Student: Which surface of the target, a DUF4158 domain-containing protein from Actinomycetes, does this 85-residue minibinder cover?

Target: MRQEWSPEELLANWTLVGGDWDLVANKSGTTRLGFSLLLKFFELEGRFPDVLEEVPPAAVEYVADLVKVPATDFTKYTLVGRTAEYHRKQIREALGFRPSTVADEKALAE

Starting binder: SRRRRERRRRARERLWRRILELAGLYETDRAAFERELEEVAREVERSEFPLVREAFRRFKREVDRLPADEVIERLGALMKIALAQ

A model of the two together, with the target as the first chain:
Amino acid sequence: MRQEWSPEELLANWTLVGGDWDLVANKSGTTRLGFSLLLKFFELEGRFPDVLEEVPPAAVEYVADLVKVPATDFTKYTLVGRTAEYHRKQIREALGFRPSTVADEKALAE
Amino acid sequence: SRRRRERRRRARERLWRRILELAGLYETDRAAFERELEEVAREVERSEFPLVREAFRRFKREVDRLPADEVIERLGALMKIALAQ
């Protein structure tokens, strides 16, 4: 992930819009912040970060202010574990990964 | 130059990460917080960033007399000051 982000680029690339807010509606504090950052990171990179340090500090501060969660809560989010796995699943599903249809699965099986 | 701007950006981001680490330690290991506070204070003092140096000095003088939620709030403010340099 590139590390330098102008204010215009933060606005364009790291803002929660539309249905994103539905995804975070039931999340708070650390999980709201961590989920939002993973969502936007995934939109930009097509993958999740391997370590939290890949998320640019400017993006952490921008999103933290946007979702009204202190940036200090970011230290509590972990990429390992059931919560992060669930967040990654939700993000993939929301961003255009669709479950295979039965027809698609039959065709791939030949 | 571009190389100088990149070094300044990395330096700001390093301070941001160091202060974030302090916030984590404050909530999980106060003995480690006390030790790391001294190390981070030295890093901040050696930095080229006068606003965060001044703000960090004030924080360090007051931290023992602040309630926990105010300590975390002040650390978050220091993170923003560091990144704005």
């Amino acid at each position: 992930m590139r590390q330098e982000w102008s204010p215009e680029e933060l606005l364009a690339n790291w803002t929660l819009v539309g249905g994103d807010w539905d995804l975070v509606a039931n999340k708070s504090g650390t999980t709201r912040l961590g989920f939002s950052l993973l969502l936007k990171f995934f939109e930009l990179e097509g993958r999740f970060p391997d370590v939290l340090e890949e998320v640019p500090p400017a993006a952490v501060e921008y999103v933290a202010d946007l979702v009204k969660v202190p940036a200090t809560d970011f230290t509590k989010y972990t990429l390992v574990g059931r919560t992060a796995e669930y967040h990654r699943k939700q993000i993939r599903e929301a961003l255009g990964f669709r479950p295979s249809t039965v027809a698609d699965e039959k065709a791939l099986a030949e | 130059s571009r190389r100088r701007r990149e070094r300044r950006r990395r330096a700001r981001e390093r301070l941001w990460r160091r202060i974030l680490e302090l916030a984590g330690l404050y909530e999980t290991d106060r003995a480690a917080f006390e030790r790391e506070l001294e190390e981070v204070a030295r890093e901040v003092e050696r930095s080229e960033f006068p606003l965060v140096r001044e703000a960090f000095r004030r924080f360090k003088r007051e931290v023992d007399r602040l309630p926990a939620d105010e300590v975390i709030e002040r650390l978050g403010a220091l993170m923003k000051i560091a990144l704005a340099q």

Tutor: A mostly helical patch, where the target's Pro57, Val60, Ala71, Thr72 and Thr75 offer packing surface beside the charged Glu61, Asp65 and Lys76. The binder meets it with helices 1 and 4. All structures and outcomes here are computed predictions, and none is a measurement.

Student: Each round alters the best binder so far, the template. What does Val52Leu do, at a helix 3 position with no lasting target contact?

Tutor: It scores level with the template and is not kept. Leucine makes no lasting contact either.

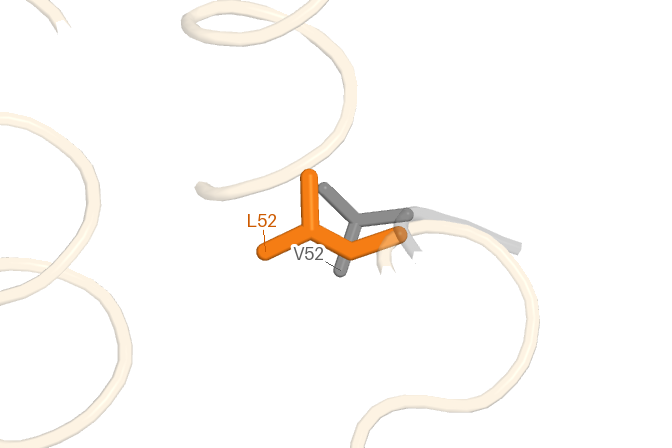
Binder substitution Val52Leu, with the old side chain gray and the new one orange; target residues, otherwise blue, are too distant to appear. Here and below, any dashes link polar atoms that lie close in one sampled model; the text counts only contacts that most of the models share.

Student: And Glu13Tyr + Glu27Gly? In helix 1, Glu13 rests against target Pro57, and Glu27 pairs with target Lys76.

Tutor: That is a far poorer predicted binder, with no reliable placement on the target. Tyrosine may crowd the proline, while glycine gives up a salt bridge and tends to weaken helices. Either could be responsible.

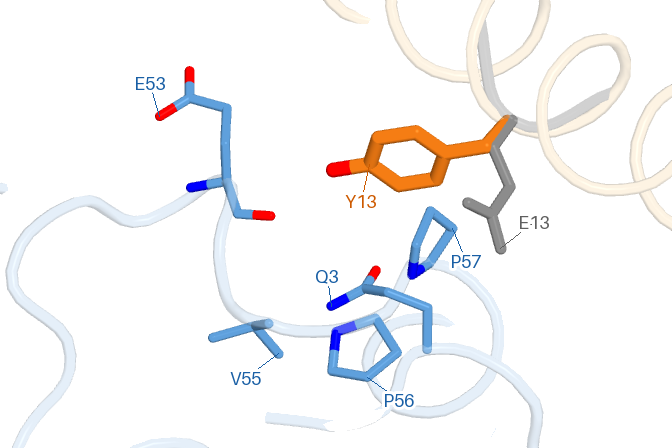
Glu13Tyr overlaid on the template's pose, near target Gln3, Glu53 and Pro57.

Student: What about Trp16Phe + Lys80Gln? Trp16 in helix 1 covers target Pro57, Val60 and Glu61, hydrogen bonding to that glutamate. Lys80 in helix 4 forms salt bridges with target Glu61 and Asp65.

Tutor: The pair scores far below the template, and its binding geometry is uncertain. Phenylalanine lacks tryptophan's hydrogen bond donor and glutamine lacks lysine's charge, so both plausibly suit this acidic spot less well.

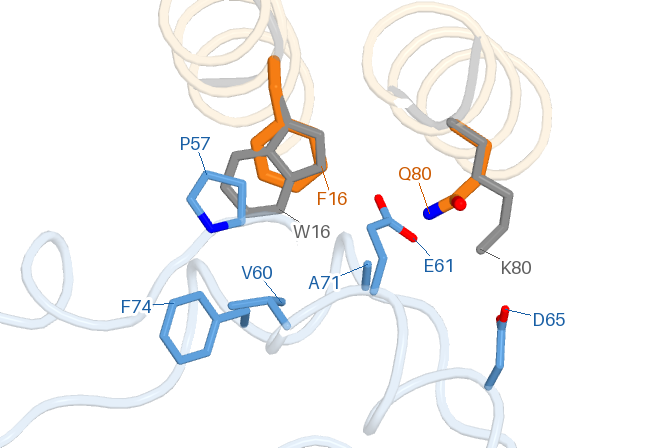
Trp16Phe + Lys80Gln overlaid on the template's pose, with target Pro57, Val60, Glu61 and Asp65.

Student: Binder Leu83, in helix 4, lies against target Pro57 and Glu61. How does Leu83Gln fare?

Tutor: Alone, it makes a far poorer predicted binder, without a dependable docking position. The proline ring and the glutamate's carbon stem probably need a nonpolar neighbour, which an amide cannot supply.

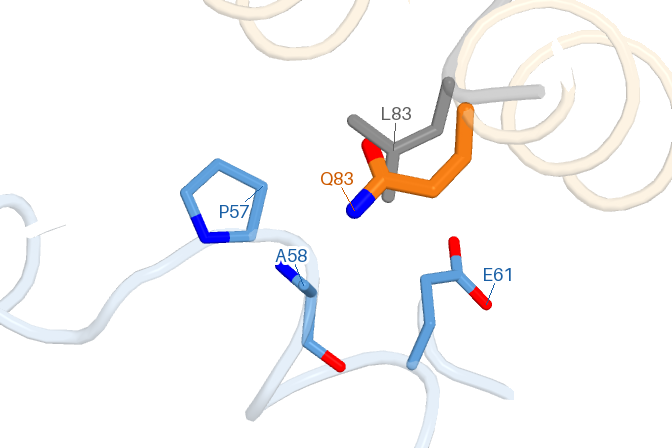
Leu83Gln superimposed on the template's pose, beside target Pro57, Ala58 and Glu61.

Student: And Ala23Asn + Leu83Gln, which also replaces a helix 1 alanine touching target Thr72?

Tutor: It scores far below the template, again with no trustworthy arrangement. Leu83Gln does that by itself, so we learn little about the asparagine.

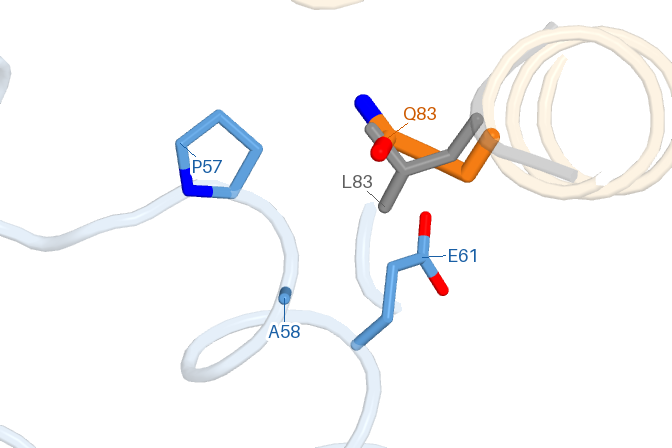
Leu83Gln from the paired variant, overlaid on the template's pose near target Pro57, Ala58 and Glu61.

Student: What happens with Arg17Met + Lys80Arg? Arg17 in helix 1 touches target Pro57, and Lys80 holds target Glu61 and Asp65.

Tutor: This scores below the template. Met17 contacts target Glu53 instead, and Arg80 only grazes Glu61. Binder Leu83 also loses Glu61, and binder Glu21 comes near the like-charged Glu53. Positive charge alone apparently does not preserve the salt bridges, though the two substitutions' costs cannot be separated.

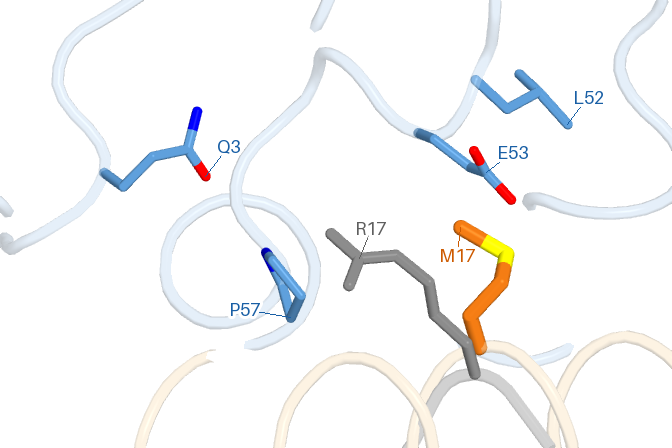
Arg17Met with target Gln3, Leu52, Glu53 and Pro57.

Student: Binder Leu20, in helix 1, sits against target Thr72 and Thr75. What does Leu20Ser do?

Tutor: It gives a far poorer predicted binder that cannot be placed with confidence. Serine is probably too short and polar to cover the threonines' methyl groups.

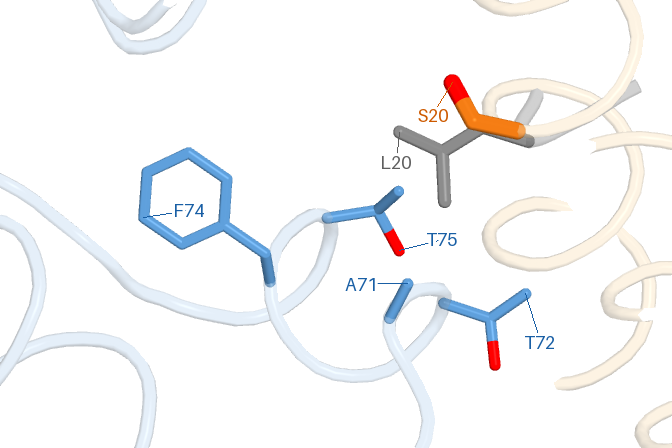
Leu20Ser with target Ala71, Thr72, Phe74 and Thr75.

Student: And Trp16His + Leu20Asn, changing the residues over target Pro57 and those threonines?

Tutor: Together they score far below the template, leaving the pose unresolved. Both replacements are more polar and offer less carbon surface, which likely erodes the central packing.

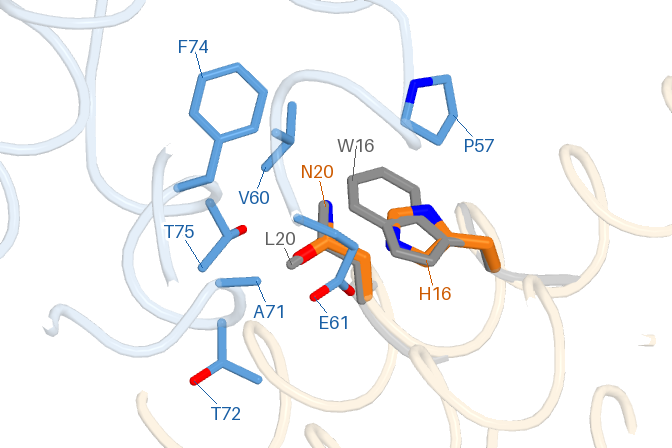
Trp16His + Leu20Asn overlaid on the template's pose, with target Pro57, Val60, Glu61, Thr72 and Thr75.

Student: How about Arg17Tyr, replacing the arginine that touches target Pro57?

Tutor: It is a better predicted binder and becomes the template. Tyr17 keeps the proline contact, lies against target Leu52 and Glu53, and hydrogen bonds to the backbone of target Leu52 and Val55. Its rigid ring seems to supply packing while positioning the hydroxyl. The gain comes despite binder Lys80 losing its salt bridge to target Asp65.

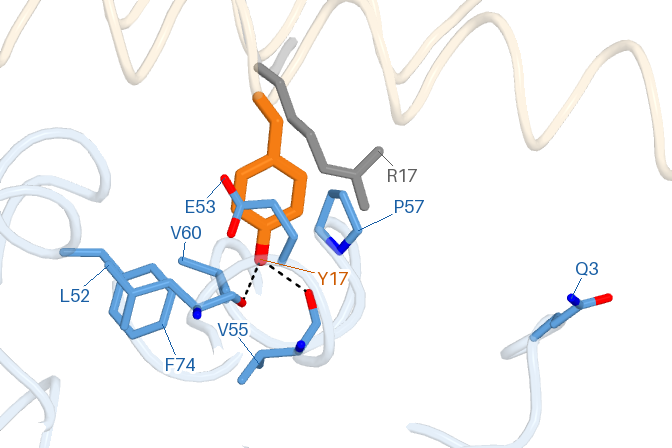
Arg17Tyr among target Leu52, Glu53, Val55, Pro57 and Phe74.

Student: What of Lys80Gln + Leu83Phe? Lys80 now pairs with target Glu61, and Leu83 touches target Pro57 and Glu61.

Tutor: The variant scores below the template. Gln80 hardly reaches Glu61, and Phe83 contacts target Ala58 and Glu61 but leaves Pro57. The lost salt bridge, the shifted packing or both could explain it.

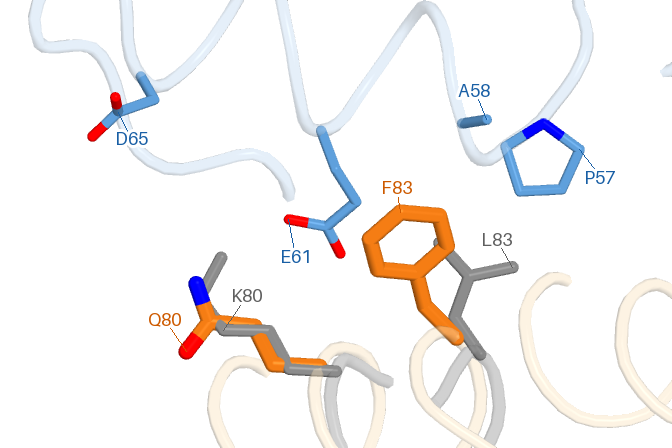
Lys80Gln + Leu83Phe with target Pro57, Ala58, Glu61 and Asp65.

Student: And Glu34Ala, in binder helix 2, where the glutamate has no persistent target partner?

Tutor: It scores about the same, so the template stays. Alanine finds no partner either.

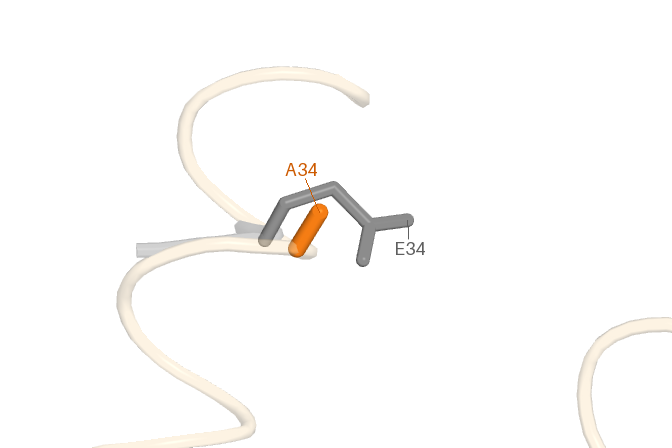
Glu34Ala, with no target residue near enough to show.

Student: Binder Arg9, in helix 1, lies along target Gln3 and Glu4. What does Arg9Met change?

Tutor: It is about as good a predicted binder and is not carried forward. Methionine touches the same residues, suggesting that a long side chain serves here even without charge.

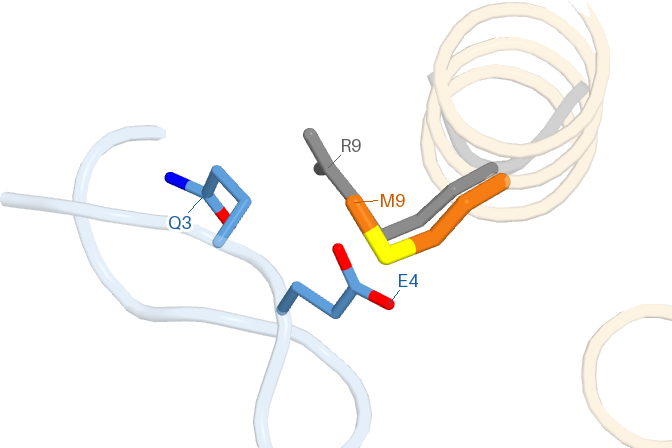
Arg9Met beside target Gln3 and Glu4.

Student: What about Arg5Tyr + Met79Phe? Arg5 in helix 1 has no regular contact, while Met79 in helix 4 meets target Ala71 and Thr72.

Tutor: That scores far below the template, and no convincing complex emerges. A stiff ring may not fit where flexible methionine does, but Arg5Tyr cannot be ruled out.

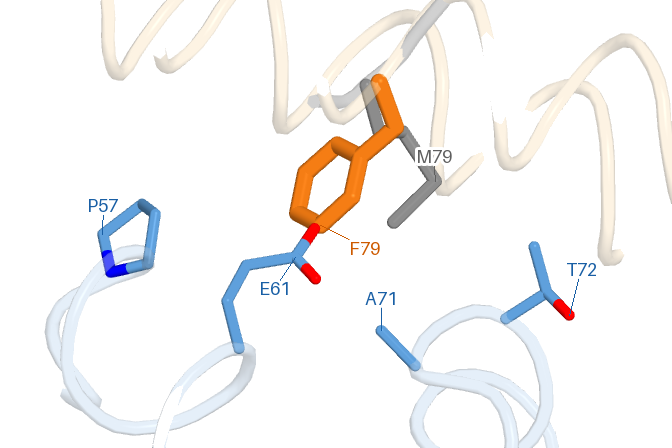
Met79Phe superimposed on the template's pose, with target Pro57, Glu61, Ala71 and Thr72.

Student: And Glu13Asp, at the glutamate resting on target Pro57?

Tutor: It scores far above the template and replaces it. Asp13 still touches Pro57, and binder Tyr17 now also reaches target Phe74. Shortening the side chain while keeping its charge may let helix 1 settle better, although the contacts only partly explain so large a gain.

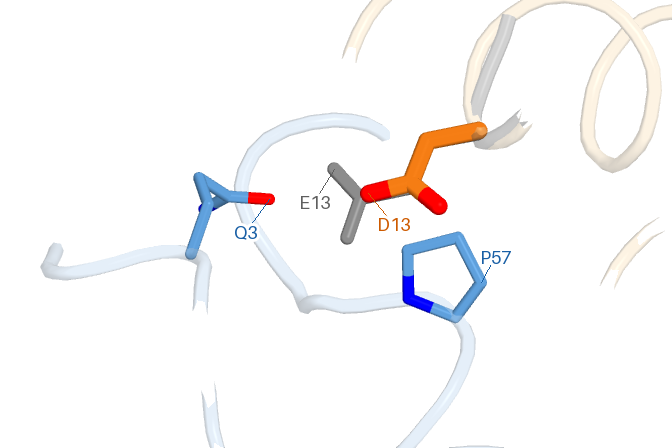
Glu13Asp beside target Gln3 and Pro57.

Student: How does Glu21Arg + Arg35Glu fare? These binder residues, in helices 1 and 2, have no stable target contacts.

Tutor: The result is a better predicted binder, and both substitutions enter the template. Neither new residue steadily touches the target, so contacts do not explain it. Arg21 might suit nearby target Glu53 electrostatically, but neither substitution is tested alone.

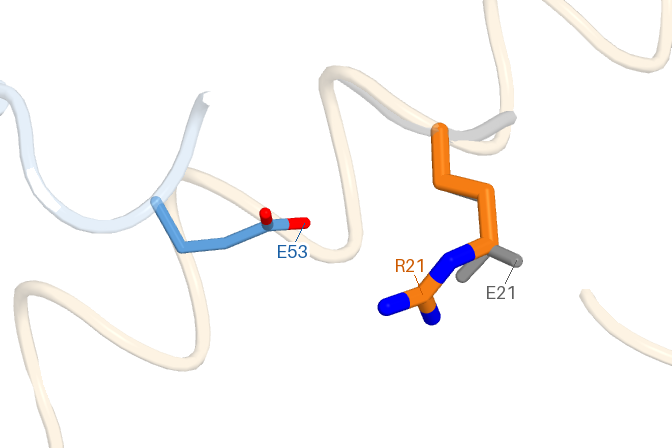
Glu21Arg with target Glu53.

Student: What about Lys80Tyr? In this template, Lys80 again pairs with both target Glu61 and Asp65.

Tutor: It scores below the template. Tyrosine merely brushes Glu61, and losing the salt bridges is the likely cost.

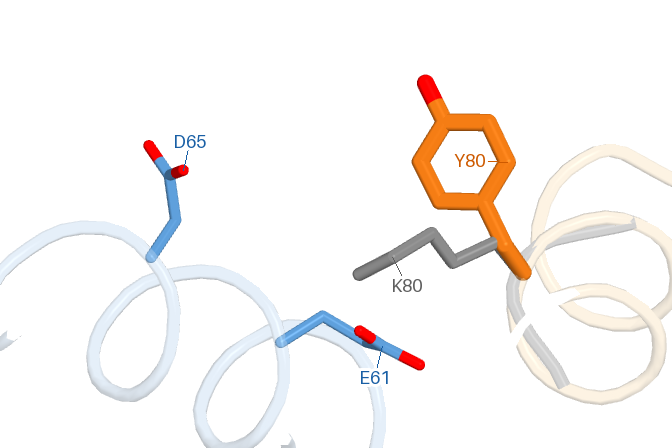
Lys80Tyr with target Glu61 and Asp65.

Student: Which design comes out best overall?

Tutor: The one carrying Glu13Asp + Arg17Tyr + Glu21Arg + Arg35Glu, a far better predicted binder than the start.

Its sequence: SRRRRERRRRARDRLWYRILRLAGLYETDRAAFEEELEEVAREVERSEFPLVREAFRRFKREVDRLPADEVIERLGALMKIALAQ

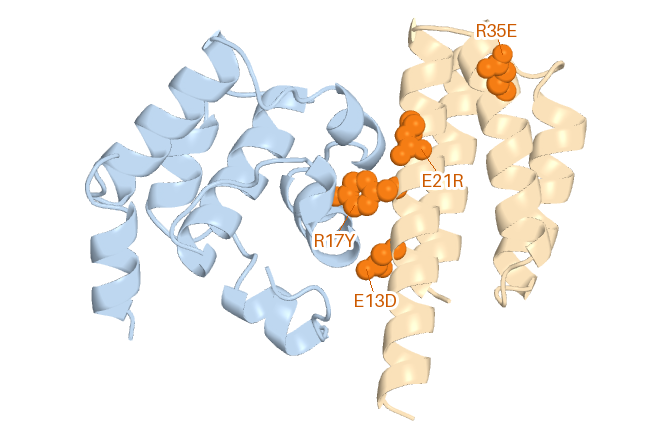
The final complex, with the target pale blue, the binder pale orange and side chains that differ from the start as orange spheres.

Student: So what does this target want from a binder?

Tutor: The predictions favor a nonpolar centre: binder Leu20 against target Thr72 and Thr75, and binder Leu83 against target Pro57. Binder Trp16 and Met79 also look worth keeping, though that evidence comes from paired substitutions.

Around this centre they favor the binder's short Asp13 beside the proline, Tyr17 for ring packing and backbone hydrogen bonds, and Lys80 facing target Glu61 and Asp65. Binder Arg21 and Glu35 help as a pair, while positions 9, 34 and 52 tolerate the substitutions tried.

They argue against polar replacements for the two leucines, against giving up the lysine and, less certainly, against smaller rings at binder position 16 or bulky ones at 13 and 79.